Engineer: The target is a BMERB domain-containing protein from Clupeocephala.

Target sequence: FLRRLRQDEVEELRCEMLEMRDMFQEEEVYQLQELRLQLEQANKTCRVLQYRLRKAERRSIRVAQTGQVDGELVRTMEHDIKVRPPVSLCVHVVLLKLTHHKQKVKALA

Starting minibinder: SMAEIARAHLEFLREVRENLREARRNLPPSMSREERRELKEIIDEMIGVINEFERLARIVFRNPRISDEGKLEFIEAVFDELDVLFG

A model of the two together, with the target as the first chain:
């Protein structure tokens, strides 16, 4: 019986999951839809946060470029940008960790 | 196994959260008070998203009615959202 779980059996299981979704009680169907909506809301939040983050970083760079500050402030800002661009570095490190985690999940699956 | 995948996923989310906390702690002191406050708020909201992904993951992984394929689809959906957040 288990020997017959092949690509066709995977497709049959997917179809059964879709049928179970249709047969779910209204509350259970609502809970699954709520999970999906929460993920979509998280996507909208992520896009807003990414935009706000990029805008905040551009504003910091623009102040340094306009040159209406004294030289000590400019040197301080240039040092902090070069030594500690912490949000951009964090984003890059997280993206590298995400790539590694995706590969680990694929290997374990 | 799905148990190994679930453990790895939760550990990964914990690592992302710690990286965000570190970035929050290391904001440059030369940054204006308004800019630092705005970035701290953004980072705190990003941490909130990570906390929500962890909560949802625990619900999904603990639900025996969700197949292993369904659990993997959830994980991949989170990957897509994280690509948006950090890409």

Analyst: All structures and binding outcomes here are computed predictions, and none is measured in an assay.

Engineer: Does E15D/M46V/V84W in the binder tend to improve or spoil predicted binding?

Analyst: It seems to do neither, so the starting sequence remains the working design. In binder helix 3, W84 rests against the target's C46, R47 and Q50, which valine only grazed. In helix 1, the shorter D15 loses the salt bridge to target K97, and in helix 2, V46 hardly reaches target L49. Gains and losses may cancel.

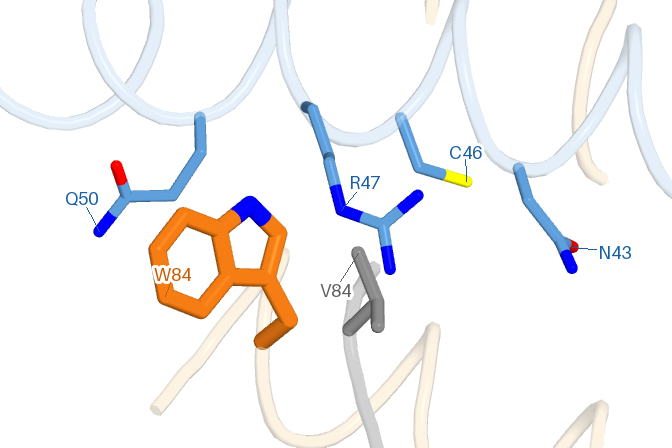
V84W beside target N43, C46, R47 and Q50, with the old side chain gray, the new one orange and target residues blue. Only one of the repeated predictions is pictured each time, with dashes for its possible hydrogen bonds; the text goes by what most predictions agree on, which may be fewer bonds.

Engineer: What consequence does F12N/I42V/S67R have for binding?

Analyst: Predicted binding becomes far weaker, with no reliable placement of the binder. F12 in helix 1 lay against the target's K97, L98 and H101, and I42 in helix 2 against its R52 and L53. Both replacements offer less nonpolar surface, while loop residue S67 had no lasting contact. The blame cannot be divided among them.

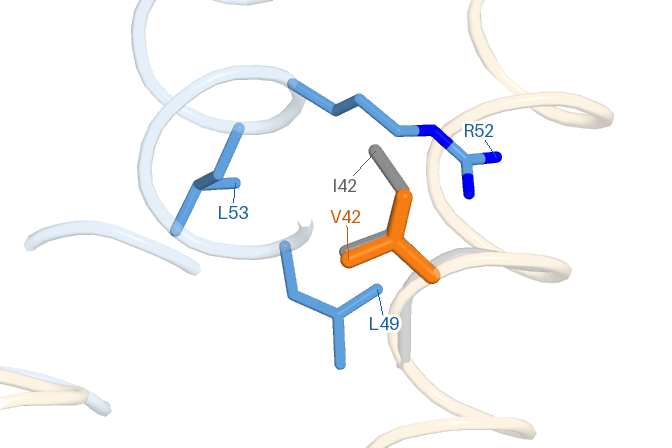
I42V laid onto the earlier pose, with target L49, R52 and L53.

Engineer: How does H9V alter the interaction?

Analyst: The predicted interaction is diminished, and the binder's position becomes uncertain. H9 in helix 1 formed a hydrogen bond with target H101. Valine's side chain cannot do that, which suggests the bond helps locate the helix.

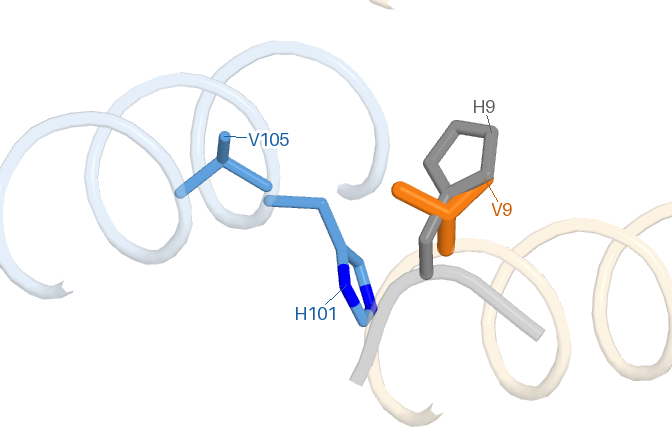
H9V with target H101 and V105.

Engineer: With F12L, is binding increased, decreased or unchanged?

Analyst: Greatly decreased in the prediction, with no trustworthy arrangement of the complex. Leucine is still hydrophobic, so that property alone seems insufficient. The broad, flat ring probably covers the target's K97, L98 and H101 in a way a smaller, branched side chain cannot.

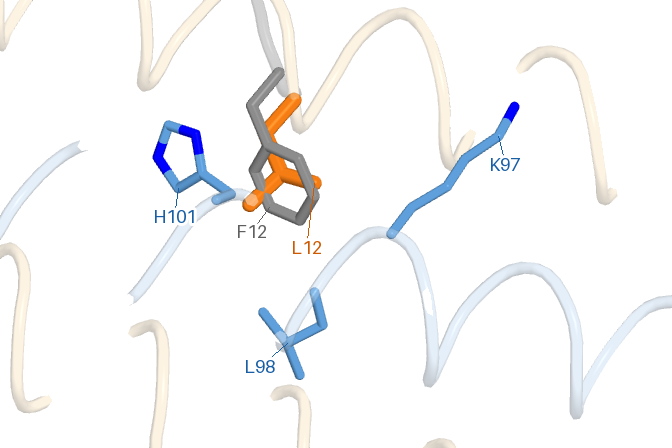
F12L with target K97, L98 and H101.

Engineer: How should E35F be ranked against the working design?

Analyst: About level in predicted binding, so it is not kept. This helix 2 residue trades a salt bridge with target R59 for ring contacts with the target's A56, D80 and R84. Either chemistry appears acceptable.

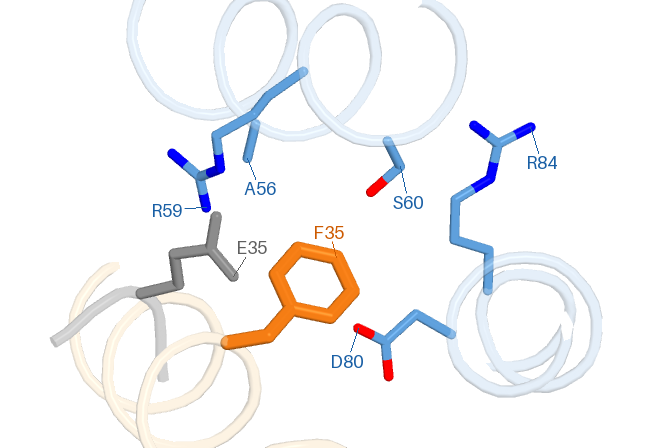
E35F with target A56, R59, S60, D80 and R84.

Engineer: Does F12M/S30T/E38N tend to help or harm binding?

Analyst: It is predicted to harm it severely, leaving no dependable pose. The F12 ring is gone, and neutral asparagine cannot keep the salt bridge from E38 in helix 2 to target R59. Loop residue S30, which hydrogen-bonded to target D80, also changes. Losing the ring is a plausible cause, though not isolated here.

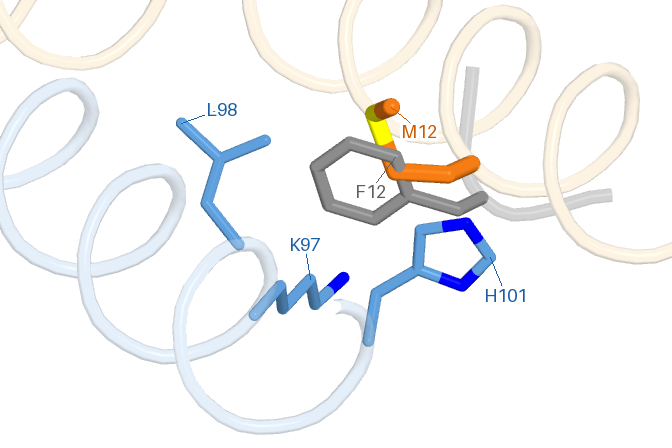
F12M with target K97, L98 and H101.

Engineer: What does A8S/N19I/V84I do to binding?

Analyst: Predicted binding becomes stronger, and this is now the working design. In helix 1, S8 stays against target K104, while I19 settles onto the target's C90, V94 and K97, which asparagine only brushed. I84 leans on target C46 and R47, with a backbone hydrogen bond to Q50. Fuller nonpolar contact may explain the gain, though no single substitution can claim it. Binder E35 loses its salt bridge along the way.

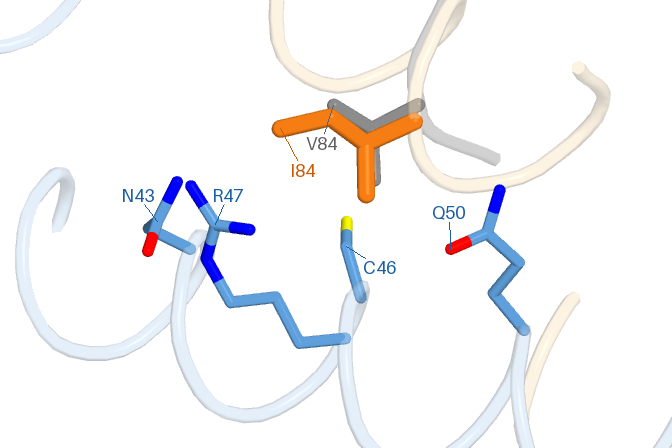
V84I with target N43, C46, R47 and Q50.

Engineer: How does E35Q change the interaction?

Analyst: It leaves the predicted interaction essentially unaltered and is set aside. E35 has no persistent contact in the working design, and glutamine only skims the target's R59 and S60. The charge here looks dispensable.

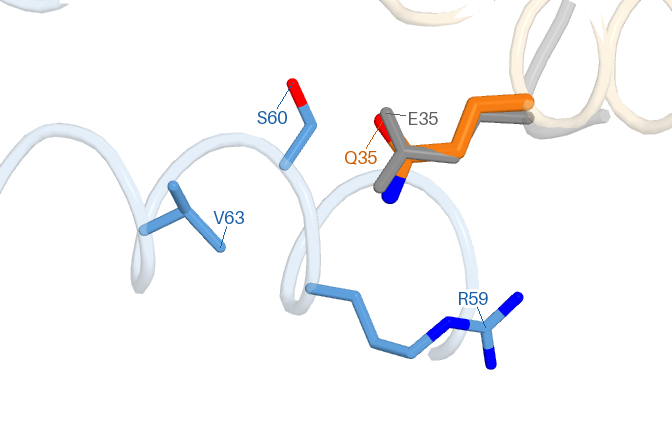
E35Q with target R59, S60 and V63.

Engineer: How would you classify the effect of N26W/E45I/I84N on binding?

Analyst: Decreased, as modelled, and the binder shifts. W26 in helix 1 contacts target R84, as asparagine did. I45 in helix 2 gives up the salt bridge to target R52 and contact with L49. Polar N84 leaves the target's C46, R47 and Q50 and only grazes N43. Binder I42 and F53 lose contacts too, so the damage seems to spread beyond the substituted sites.

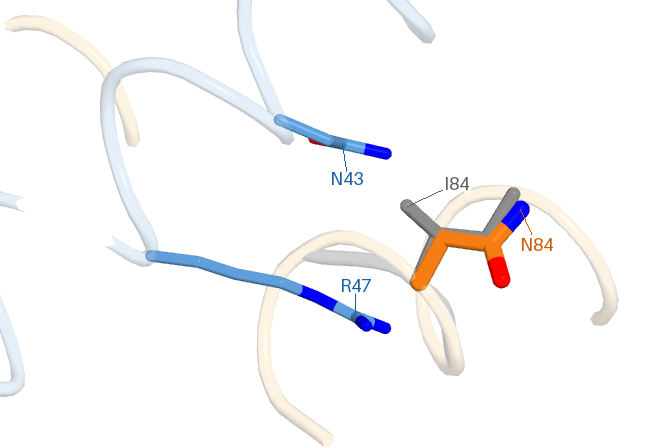
I84N with target N43 and R47, the old binder laid onto the new pose.

Engineer: Where does E52L rank against the working design?

Analyst: Above it in predicted binding, so it becomes the working design. In helix 2, glutamate made slight contact with target Q38, and leucine makes slight contact with Q38 and A42. Binder P29 also gains contact with target R84. These small changes explain little, though an uncharged, helix-favoring residue may suit the interface edge.

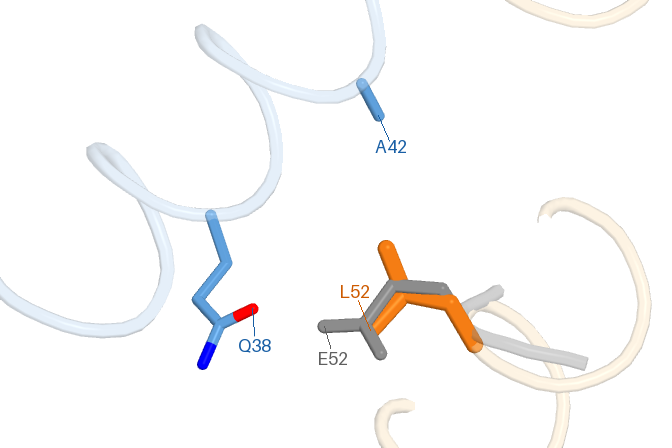
E52L with target Q38 and A42.

Engineer: Does P29V improve or spoil binding?

Analyst: Neither, by the prediction, so proline stays. This loop proline sits against the target's D80 and R84. Valine instead makes a backbone hydrogen bond to D80, apparently an even exchange.

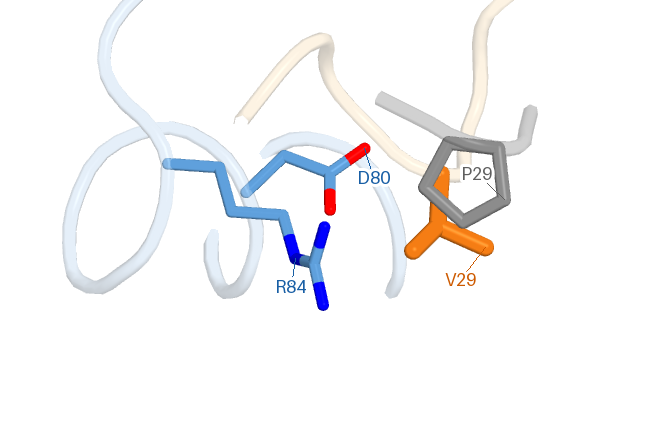
P29V with target D80 and R84.

Engineer: What follows for binding from S30D?

Analyst: Predicted binding is about unchanged, and serine stays. It touches the target's T76 and M77 and hydrogen-bonds to D80. Aspartate holds none of these contacts, perhaps repelled by D80, and binder P28 and P29 lose contacts as well. The loop seems to contribute little.

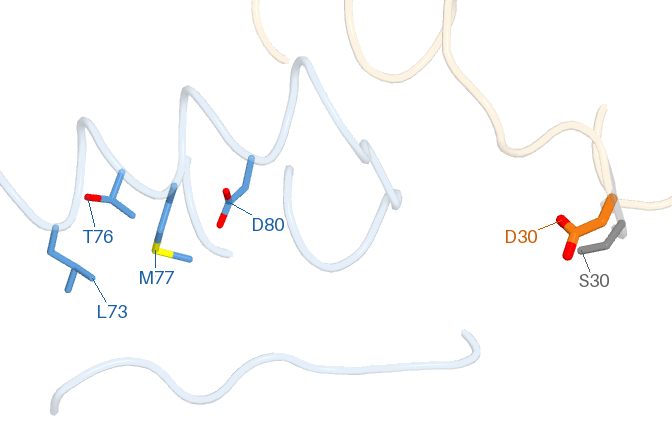
S30D with target L73, T76, M77 and D80.

Engineer: How does F12M on its own affect the interaction?

Analyst: The predicted interaction is diminished. Methionine still reaches the target's L98 and H101 but loses K97. A flexible chain seems to replace only part of the ring's surface. The working design has changed since F12L, so this does not rank methionine against leucine.

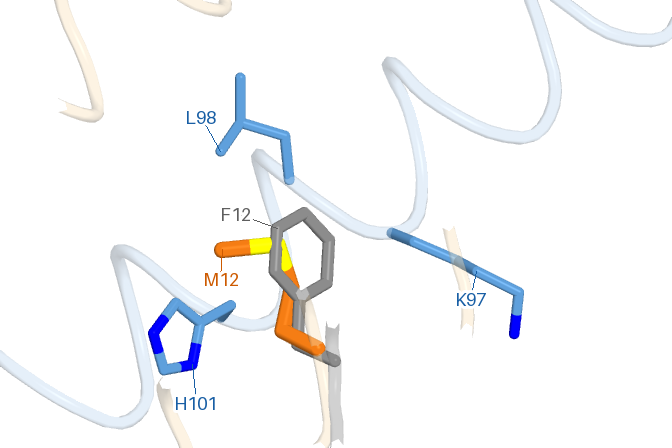
F12M with target K97, L98 and H101.

Engineer: Does E38F/L39I/L85S increase binding, decrease it or leave it unchanged?

Analyst: It sharply decreases predicted binding, and the pose moves. F38 loses the salt bridge to target R59 and lies against L49, R52, H79 and V83. Its neighbor I39 moves from target A56 to V83 and V87. In helix 3, S85 exchanges leucine's nonpolar contact with target C46 and L49 for hydrogen bonds to N43 and Q50. The new contacts apparently cannot replace the old, though no one substitution is isolated.

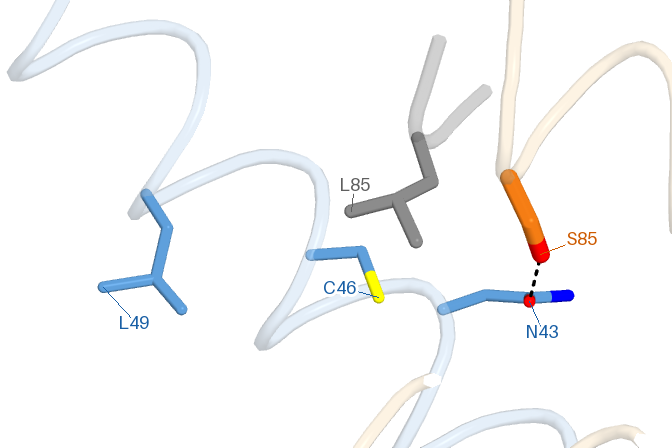
L85S with target N43, C46 and L49.

Engineer: How does I5M compare with the working design?

Analyst: Level in predicted binding, so it is not adopted. Near the start of helix 1, both side chains cover the target's V105, L108 and A109. This hydrophobic patch seems to accept either shape.

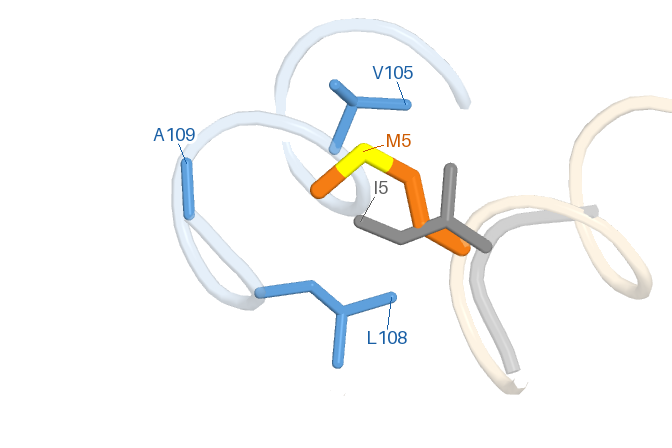
I5M with target V105, L108 and A109.

Engineer: Does S8V/L27M/L56M tend to improve binding or spoil it?

Analyst: The prediction suggests neither, and the working design stands. V8 keeps contact with target K104 but loses serine's hydrogen bond to H101. Loop residue 27 remains marginal. In helix 2, M56 adds target L39 to its contacts with L35 and Q38, while binder F74 loses the target's L35 and L39. Contact seems mostly redistributed.

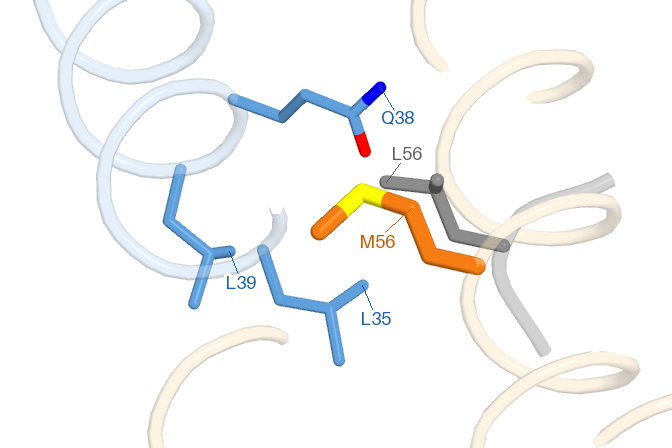
L56M with target L35, Q38 and L39.

Engineer: What consequence does E81S have?

Analyst: Predicted binding becomes stronger, making this the working design. In helix 3, serine keeps glutamate's hydrogen bond to target N43 with less bulk and no charge. Binder H9 gains close contact with target H101, and binder L56 with target L39, while the loop loses contacts. The smaller residue may let the helices seat better.

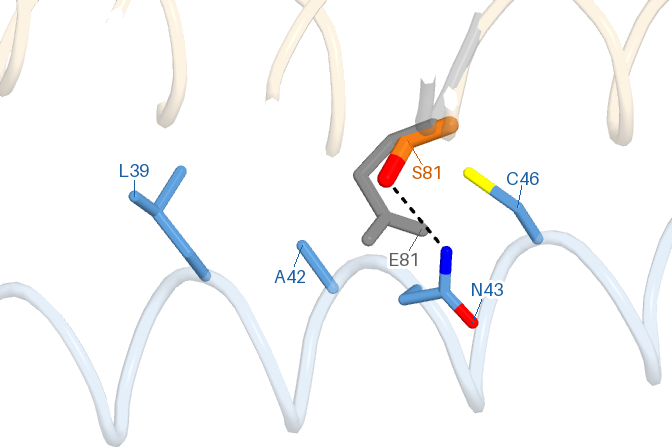
E81S with target L39, A42, N43 and C46.

Engineer: How does E4Q/I42D/S81Y alter the interaction?

Analyst: The predicted interaction is greatly diminished, and the binder is displaced. Q4 in helix 1 retains contact with target L108. D42 leaves target L53 for L49 and forms a salt bridge with R52, while binder E38 and E45 lose theirs. Y81 meets target L39 but drops the hydrogen bond to N43. Charge at a nonpolar site and bulk at position 81 are both plausible causes.

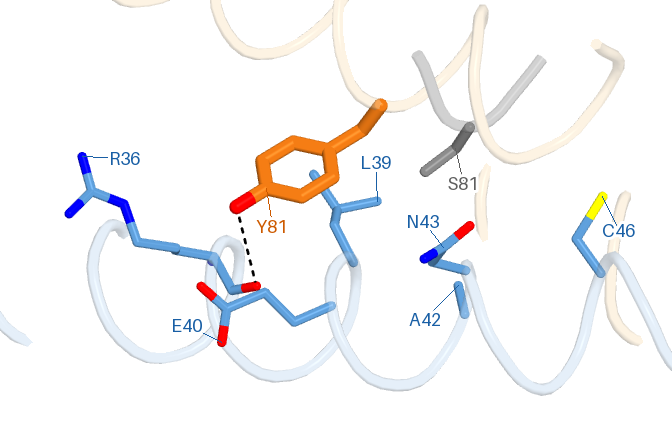
S81Y with target R36, L39, E40, A42, N43 and C46.

Engineer: Which design is best overall?

Analyst: The one carrying A8S/N19I/E52L/E81S/V84I. Its predicted binding is far better than the starting design's, and its interface is modelled with confidence.

Final sequence: SMAEIARSHLEFLREVREILREARRNLPPSMSREERRELKEIIDEMIGVINLFERLARIVFRNPRISDEGKLEFIEAVFDSLDILFG

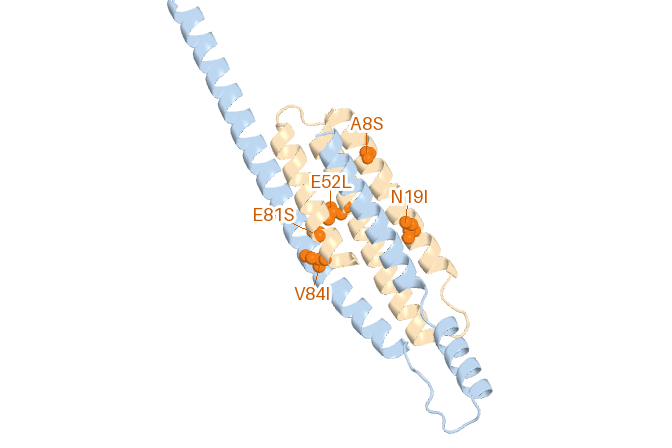
The final complex, with the target pale blue, the binder pale orange and side chains that differ from the start as orange spheres.

Engineer: What does this target want from a binder?

Analyst: The predictions favor nonpolar coverage of two helical stretches of the target. Along its C90 to A109 stretch, the clearest needs are the binder's F12 ring and hydrogen-bonding H9. Binder I5, V16, I19, F79 and F86 extend that surface. Along the target's L35 to L53 stretch, binder I42, F53, L56, F74, I84 and L85 supply hydrophobic contact. Leucine is favored over glutamate at binder position 52, and small, polar serine at 81 facing target N43.

Salt bridges complete the modelled interface, from binder E15, E38, E45, D83 and R65 to target K97, R59, R52, K102 and E28, respectively. Their individual worth is not established. Binder positions 29, 30 and 35 tolerate the changes tried.

The predictions argue most directly against replacing F12 or H9. They also caution against polar residues at 42, 84 or 85, removing the charge at 38 or 45, and tyrosine at 81, though that evidence comes only from combined substitutions.